# Mutating a nanobody against a Pseudoxanthomonas indica receiver domain

The target was the response regulator receiver domain-containing protein from Pseudoxanthomonas indica.

Target sequence: MMMTKHEPATQARLLLVEDDAALAEVTTDLLRSFGHAVVHANSVRKALELARSREFDLAVLDVNVDNHLVFPVARKLGIAGVPFMFMSGTPGTAVPSEFRGRPFLFKPYRPRDMLRTLSTLTLKAG

Starting nanobody, numbered sequentially along the chain: EVQLVESGGGLVQPGGSLRLSCAASGYSISSFLMGWYRQAPGKGREFVAAILDDGITNYADSVKGRFTISRDNSKNTVYLQMNSLRAEDTAVYYCAAFDFSDVYKQYWGQGTQVTVSS

A model of the two together, with the target as the first chain:
């Protein structure tokens, strides 16, 4: 039996930006199992649309999404005051200096490291 | 294969306490994410509490300060201490184990009924 796809209205809403469908599925399950309400975008375009039309409490952003860099999404979230972290599988990708202090998690990562990093971003809840 | 058996549910008055146990067998749960989830009649299953292998926890807002999740890896068991129970806590409580180590797997118990009634 699996946990049903149910998002209570009071839980933190997390934007996950990831183009790899299999990784997105596992990552979503991980985040939901730890109590996050997850909305997934598989492209920068979709992520920008969601960030404009919805409110998020935090986000997990893959740096390279479907051959586009995620930084326009990160910039919009930053303006909105939404805490976020990056995930990257590509060392050496130039990161704009405006994001220097944001957490990064390099792939492959351990699930505990992602959840721990997210917990520090949501210190108000902890 | 991991099997999970919940126990400790029952009928309790508002303001009372219960301690749920989730005993695992078949494999060690020491590296798993463990959680408690509940389903009230006519509603979807909702998150209650979770605990990582290193002890980091998270709780639903509705139970913070009243419920405490803990684990005892030497007994392959996870607990949910429920204090200051309310009628809205009435539900079937499920224990779940999530293995993210190699091949993602999840395991669920059969559930234990908690009824909070005057």
């Amino acid at each position: 039996m699996m946990m049903t796809k149910h998002e209570p209205a009071t839980q933190a809403r997390l934007l996950l930006v990831e183009d790899d469908a299999a990784l997105a599925e596992v990552t979503t399950d991980l985040l939901r199992s730890f109590g996050h309400a997850v909305v997934h975008a598989n492209s920068v375009r979709k992520a920008l649309e969601l960030a404009r039309s919805r409110e998020f409490d935090l986000a997990v952003l893959d740096v390279n999404v479907d051959n586009h860099l995620v930084f326009p999404v990160a910039r919009k979230l930053g303006i909105a005051g939404v805490p976020f972290m990056f995930m990257s599988g590509t060392p050496g990708t130039a990161v704009p200096s405006e994001f220097r202090g944001r957490p990064f998690l390099f792939k492959p990562y351990r699930p505990r490291d992602m959840l721990r990093t997210l917990s520090t971003l949501t210190l108000k809840a902890g | 294969e991991v099997q999970l058996v919940e126990s400790g549910g029952g009928l309790v008055q508002p303001g009372g306490s219960l301690r749920l146990s989730c005993a695992a067998s078949g494999y060690s749960i020491s590296s798993f994410l463990m959680g408690w989830y509940r389903q009230a009649p006519g509603k979807g299953r909702e998150f209650v509490a979770a605990i990582l292998d290193d002890g980091i926890t998270n709780y639903a807002d509705s139970v913070k300060g009243r419920f405490t999740i803990s684990r005892d890896n030497s007994k392959n068991t996870v607990y949910l201490q429920m204090n200051s129970l309310r009628a809205e806590d009435t539900a079937v409580y499920y224990c779940a184990a999530f293995d993210f180590s190699d091949v993602y797997k999840q395991y669920w118990g059969q559930g234990t009924q908690v009824t909070v009634s005057s």

All structures and binding effects here were predicted from computer-built complexes, not measured.

## F100W + V103I + Y104R

In the binder's CDR3, Phe100 lay against target Asp29, Leu30 and Pro111, Val103 had no consistent partner, and Tyr104 touched target Asp29. The mutant was predicted to far outperform the starting design.

Trp100 reached target Pro111, Arg112 and Leu115, Ile103 met target Leu30, and Arg104 only grazed the surface. The larger hydrophobic side chains probably filled the site better, though this mutant alone could not apportion credit. It became the parent sequence.

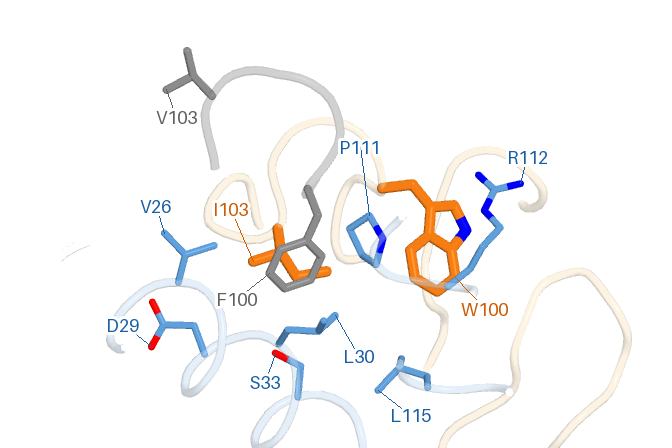
F100W and V103I near target Leu30, Pro111, Arg112 and Leu115, with old side chains gray, new ones orange and target residues blue. Throughout, dashed lines are the polar contacts of just the one model drawn; the text follows the consensus of the predictions, so the two can differ.

## A50S + I56T + T57K

In CDR2, Ala50 touched target Phe34, Ile56 rested on target Arg116, and Thr57 skimmed Phe34. The predicted effect on affinity was severely detrimental.

No reliable bound structure emerged. Making two nonpolar contacts polar may have been costly. The parent sequence stayed.

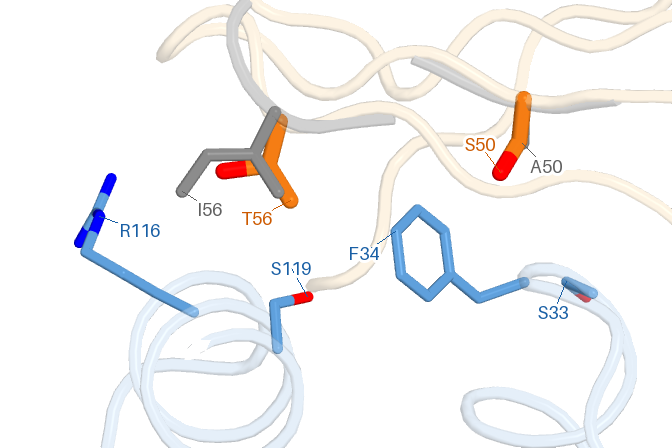
A50S and I56T, overlaid on the parent pose near target Phe34 and Arg116.

## D53Y + F98Y + W100I

CDR2's Asp53 formed a salt bridge with target Arg112. In CDR3, Phe98 touched target Ser33, and Trp100 covered target Pro111, Arg112 and Leu115. With these mutations, the binder was expected to bind much more loosely, and they were dropped.

Tyr53 met Arg112 without a charge to pair, Tyr98 still touched Ser33, and Ile100 retained only Pro111. Binder Leu52 also traded target Phe34 for Arg112. Lost charge and reduced coverage probably both contributed.

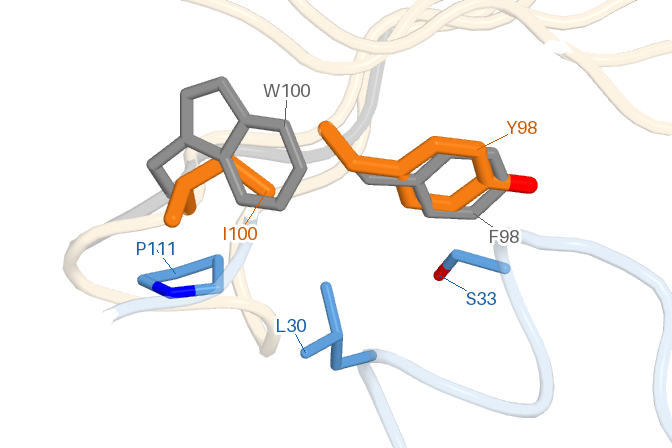
W100I and F98Y near target Leu30, Ser33 and Pro111, with the parent overlaid on the new pose.

## D53E + D54L + F98V

Binder Asp53 and Asp54 paired with target Arg112 and Arg116 respectively, while Phe98 touched target Ser33. Following these mutations, the complex showed greatly impaired predicted binding.

The binder could not be placed with confidence. Disturbing both salt bridges was a plausible cause, although shrinking residue 98 may also have mattered. None was kept.

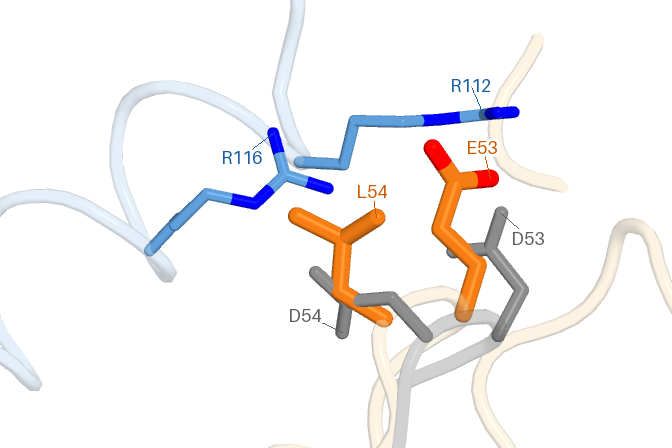
D53E and D54L, overlaid on the parent pose beside target Arg112 and Arg116.

## F98K

Binder Phe98 presented its ring to the small, polar target Ser33. With lysine there, the binder was predicted to outperform the parent sequence.

Lys98 kept that contact, added target Leu30 and formed a salt bridge with target Asp29. Framework Phe47 and Asp61 also gained contacts with target Ser33 and Thr10 respectively. A long, positive side chain apparently suited this partly acidic patch. F98K joined the parent sequence.

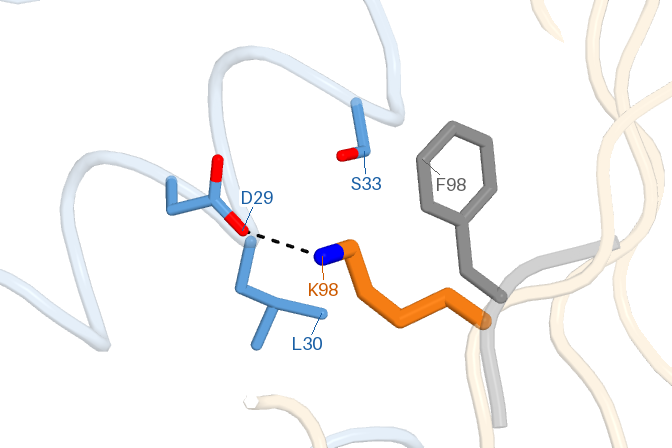
F98K beside target Asp29, Leu30 and Ser33.

## S31N

Ser31, in CDR1, had no stable contact with the target. Essentially no effect on affinity was expected from the mutation.

Asn31 found no partner either, which probably explained the tolerance, although binder Leu33 lost touch with target Leu115. Serine was retained.

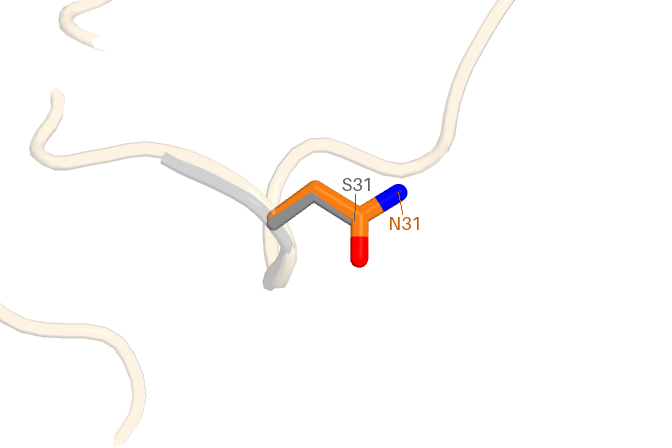
S31N, with no target residue close enough to draw.

## W100F

This reversion removed the binder tryptophan that spanned target Pro111, Arg112 and Leu115. With phenylalanine restored, the binder was predicted to hold the target far more loosely.

Modelling gave no dependable pose, even though the starting design had docked with Phe100. The revised CDR3 seemed to rely on the broader indole ring, and Trp100 stayed.

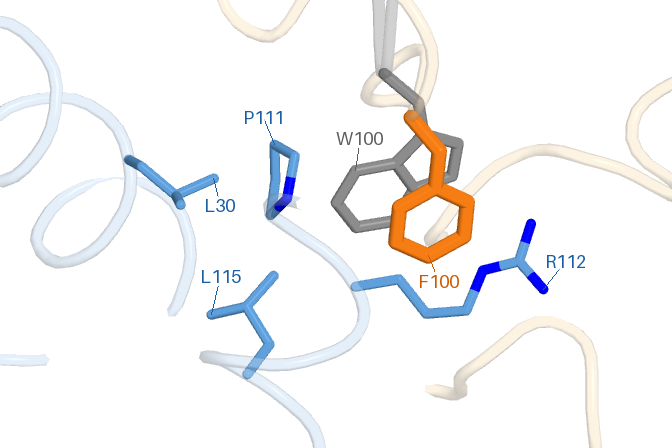
W100F near target Leu30, Pro111, Arg112 and Leu115.

## D53Q

Binder Asp53 supplied the negative charge opposite target Arg112. Following D53Q, the modelled complex showed impaired binding.

Neutral Gln53 hardly touched the arginine. Binder Arg104 gained salt bridges to target Glu25 and Asp29, but these apparently could not replace the lost one. The mutation was discarded.

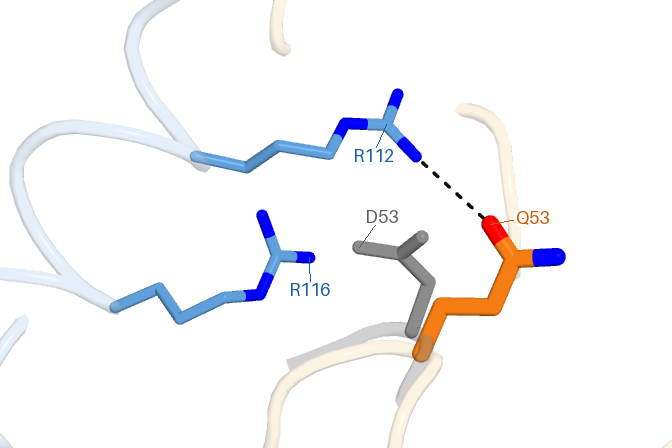
D53Q beside target Arg112 and Arg116.

## K98R

Binder Lys98 paired with target Asp29 and lay along Leu30 and Ser33. The arginine mutant was predicted to perform like the parent sequence, which kept lysine.

Arg98 contacted Asp29 and Leu30 and hydrogen-bonded to Ser33, while binder Leu33 lost target Leu115. The salt bridge was gone, suggesting that length and positive charge mattered more than that exact pairing.

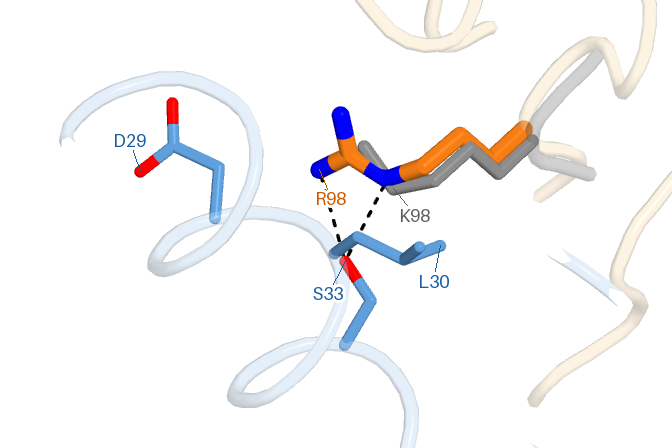
K98R beside target Asp29, Leu30 and Ser33.

## D53T

Here threonine replaced the CDR2 aspartate paired with target Arg112. The computed effect on affinity was detrimental.

Thr53 only brushed Arg112, and binder Arg104 again bridged to target Glu25 and Asp29. Two differently sized neutral residues had now fallen short, pointing to charge as the reason. Asp53 remained.

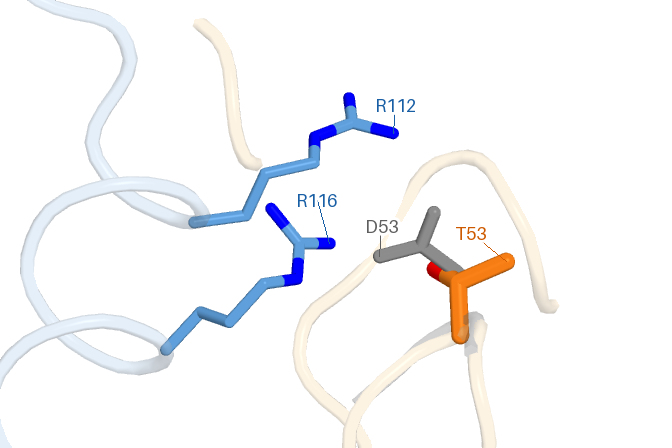
D53T beside target Arg112 and Arg116.

## I103D

In the parent sequence, CDR3's Ile103 now nestled among target Val26, Leu30 and Pro111. Once aspartate replaced it, the binder was expected to bind much more loosely.

Asp103 made no lasting contact. Binder Trp100 exchanged target Arg112 for Leu30, and Leu33 lost target Leu115. A carboxylate is costly to bury, so it probably avoided this hydrophobic patch. Isoleucine stayed.

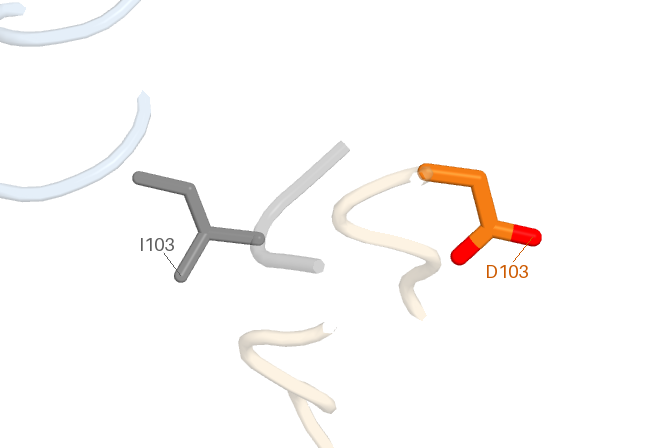
I103D, with the parent overlaid on the new pose and no target residue close enough to draw.

## L52A + I103P + R104F

CDR2's Leu52 touched target Phe34, Leu115 and Arg116. Ile103 filled its hydrophobic patch, and Arg104 leaned on target Val26. Following these mutations, predicted binding was badly impaired, and none was carried forward.

Ala52 scarcely reached Phe34 and Leu115, Pro103 kept only Val26, and several neighbouring contacts changed. Phe104 spread over target Glu25, Val26 and Asp29, but this apparently could not offset the thinner central packing.

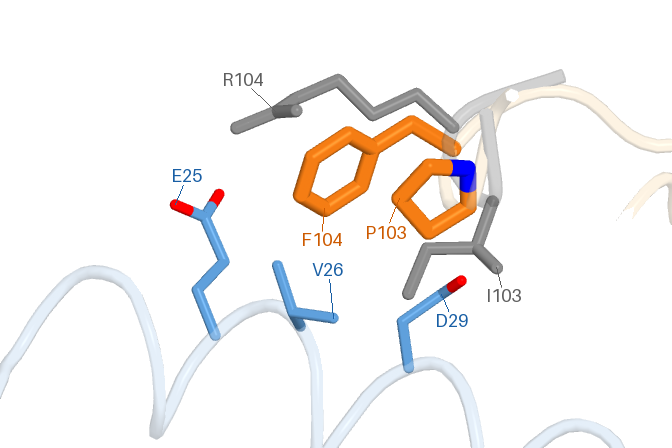
I103P and R104F near target Glu25, Val26 and Asp29, with the parent overlaid on the new pose.

## Q106S

Gln106, late in CDR3, hydrogen-bonded to target Ser33. When assessed, the mutant roughly matched the parent sequence in predicted binding.

Ser106 had no regular partner, and binder Leu33 lost target Leu115, so both interactions seemed dispensable. The parent sequence was unchanged.

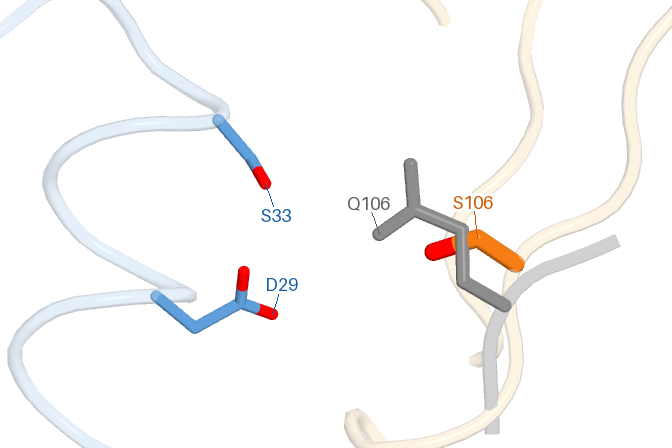
Q106S near target Asp29 and Ser33.

## L33Y + I56L + N58S

CDR1's Leu33 touched target Ser33, Phe34 and Leu115. In CDR2, Ile56 rested on target Arg116, and Asn58 lay against Phe34 and hydrogen-bonded to its backbone. The predicted effect on affinity was strongly detrimental.

The binder shifted. Tyr33 met target Leu30 and hydrogen-bonded to Ser33, Leu56 moved to target Phe34 and Arg112, and Ser58 bonded to the Ser33 backbone. Framework Tyr37 lost its own bond to that backbone, and Phe47 lost target Phe34 and Gly35. The bulky tyrosine may have displaced the framework, but it was never tried alone. The mutant was set aside.

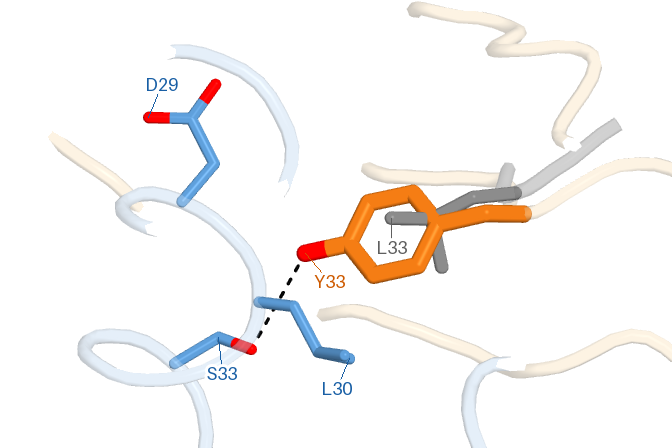
L33Y near target Asp29, Leu30 and Ser33, with the parent overlaid on the new pose.

## L52Y + D53L + R104G

Binder Leu52 sat among target Phe34, Leu115 and Arg116, Asp53 paired with target Arg112, and Arg104 touched target Val26. With all three replaced, the binder was predicted to bind far more loosely.

No trustworthy complex was obtained. Crowding at position 52 and lost charge at 53 were plausible causes. The parent sequence stood.

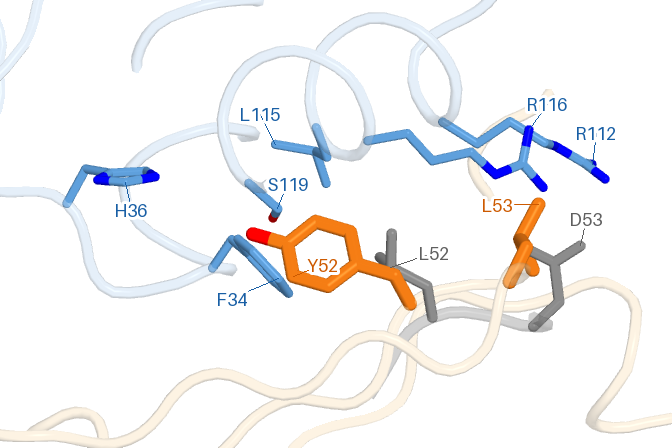
L52Y and D53L, overlaid on the parent pose near target Phe34, Arg112, Leu115 and Arg116.

## A50V + K98P + I103M

Binder Ala50 abutted target Phe34, Lys98 paired with target Asp29, and Ile103 contacted target Val26, Leu30 and Pro111. Following these mutations, computed binding was sharply impaired.

The binding geometry was too uncertain for contacts to explain this. Proline removed a charge and could have distorted CDR3, but either other mutation might have contributed. All were dropped.

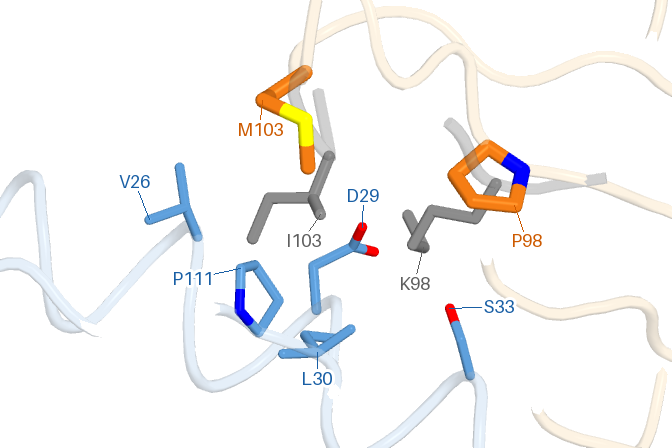
I103M and K98P, overlaid on the parent pose near target Val26, Asp29, Leu30 and Pro111.

## I103V

This reversion trimmed one carbon from binder Ile103, which faced target Val26, Leu30 and Pro111. The mutant was predicted to underperform the parent sequence.

Val103 kept Leu30 but otherwise touched target Asp29 and Ser33. Binder Phe47 lost Ser33, while Arg104 gained salt bridges to target Glu25 and Asp29. Valine was probably too short to fill the hydrophobic patch, and Ile103 was retained.

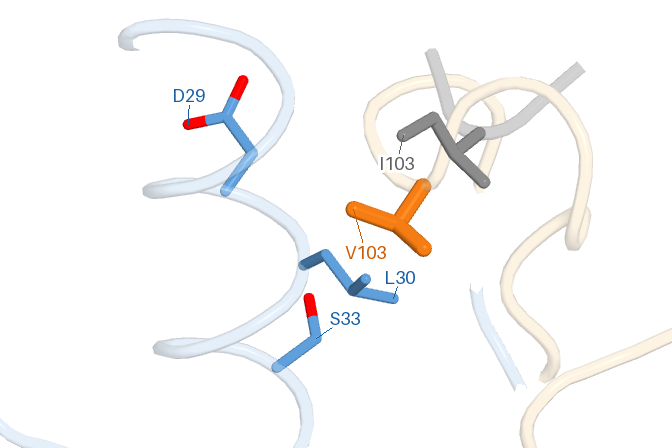
I103V near target Asp29, Leu30 and Ser33, with the parent overlaid on the new pose.

## F98K + F100W + V103I + Y104R: what the predictions favored

The best design carried these four CDR3 mutations. It had a confidently modelled interface and was predicted to bind far better than the starting nanobody.

Final sequence: EVQLVESGGGLVQPGGSLRLSCAASGYSISSFLMGWYRQAPGKGREFVAAILDDGITNYADSVKGRFTISRDNSKNTVYLQMNSLRAEDTAVYYCAAKDWSDIRKQYWGQGTQVTVSS

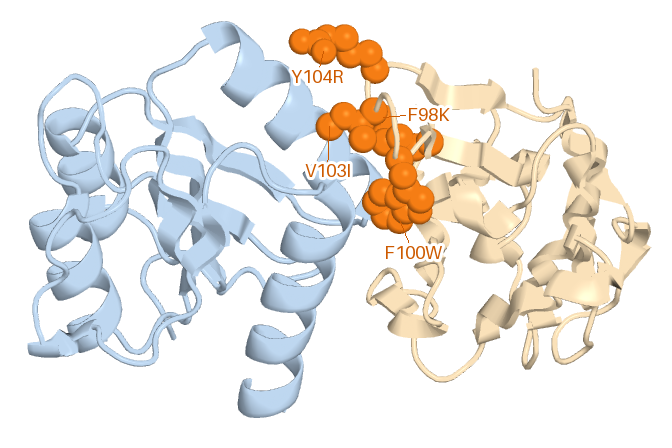
The final complex, with the target pale blue, the binder pale orange and the mutated side chains as orange spheres.

The predictions favored close hydrophobic packing flanked by complementary charges. In CDR3, that meant tryptophan at 100 over target Pro111, Arg112 and Leu115, isoleucine at 103 against target Val26, Leu30 and Pro111, and lysine or arginine at 98 near target Asp29. In CDR2, it meant aspartate at 53 opposite target Arg112.

Binder Asp54 and Ile56 met target Arg116, while Leu33, Ala50, Leu52 and Asn58 surrounded target Phe34. Keeping them looked sensible, though they were only changed in combinations. Framework Tyr37 and Phe47 also held the target's Ser33 to Gly35 stretch, but were never mutated.

Binder positions 31 and 106 tolerated the substitutions tried. The predictions disfavored smaller residues at 100 or 103, a negative charge at 103 and a neutral residue at 53, and extra salt bridges from binder Arg104 never made up for losses at these positions.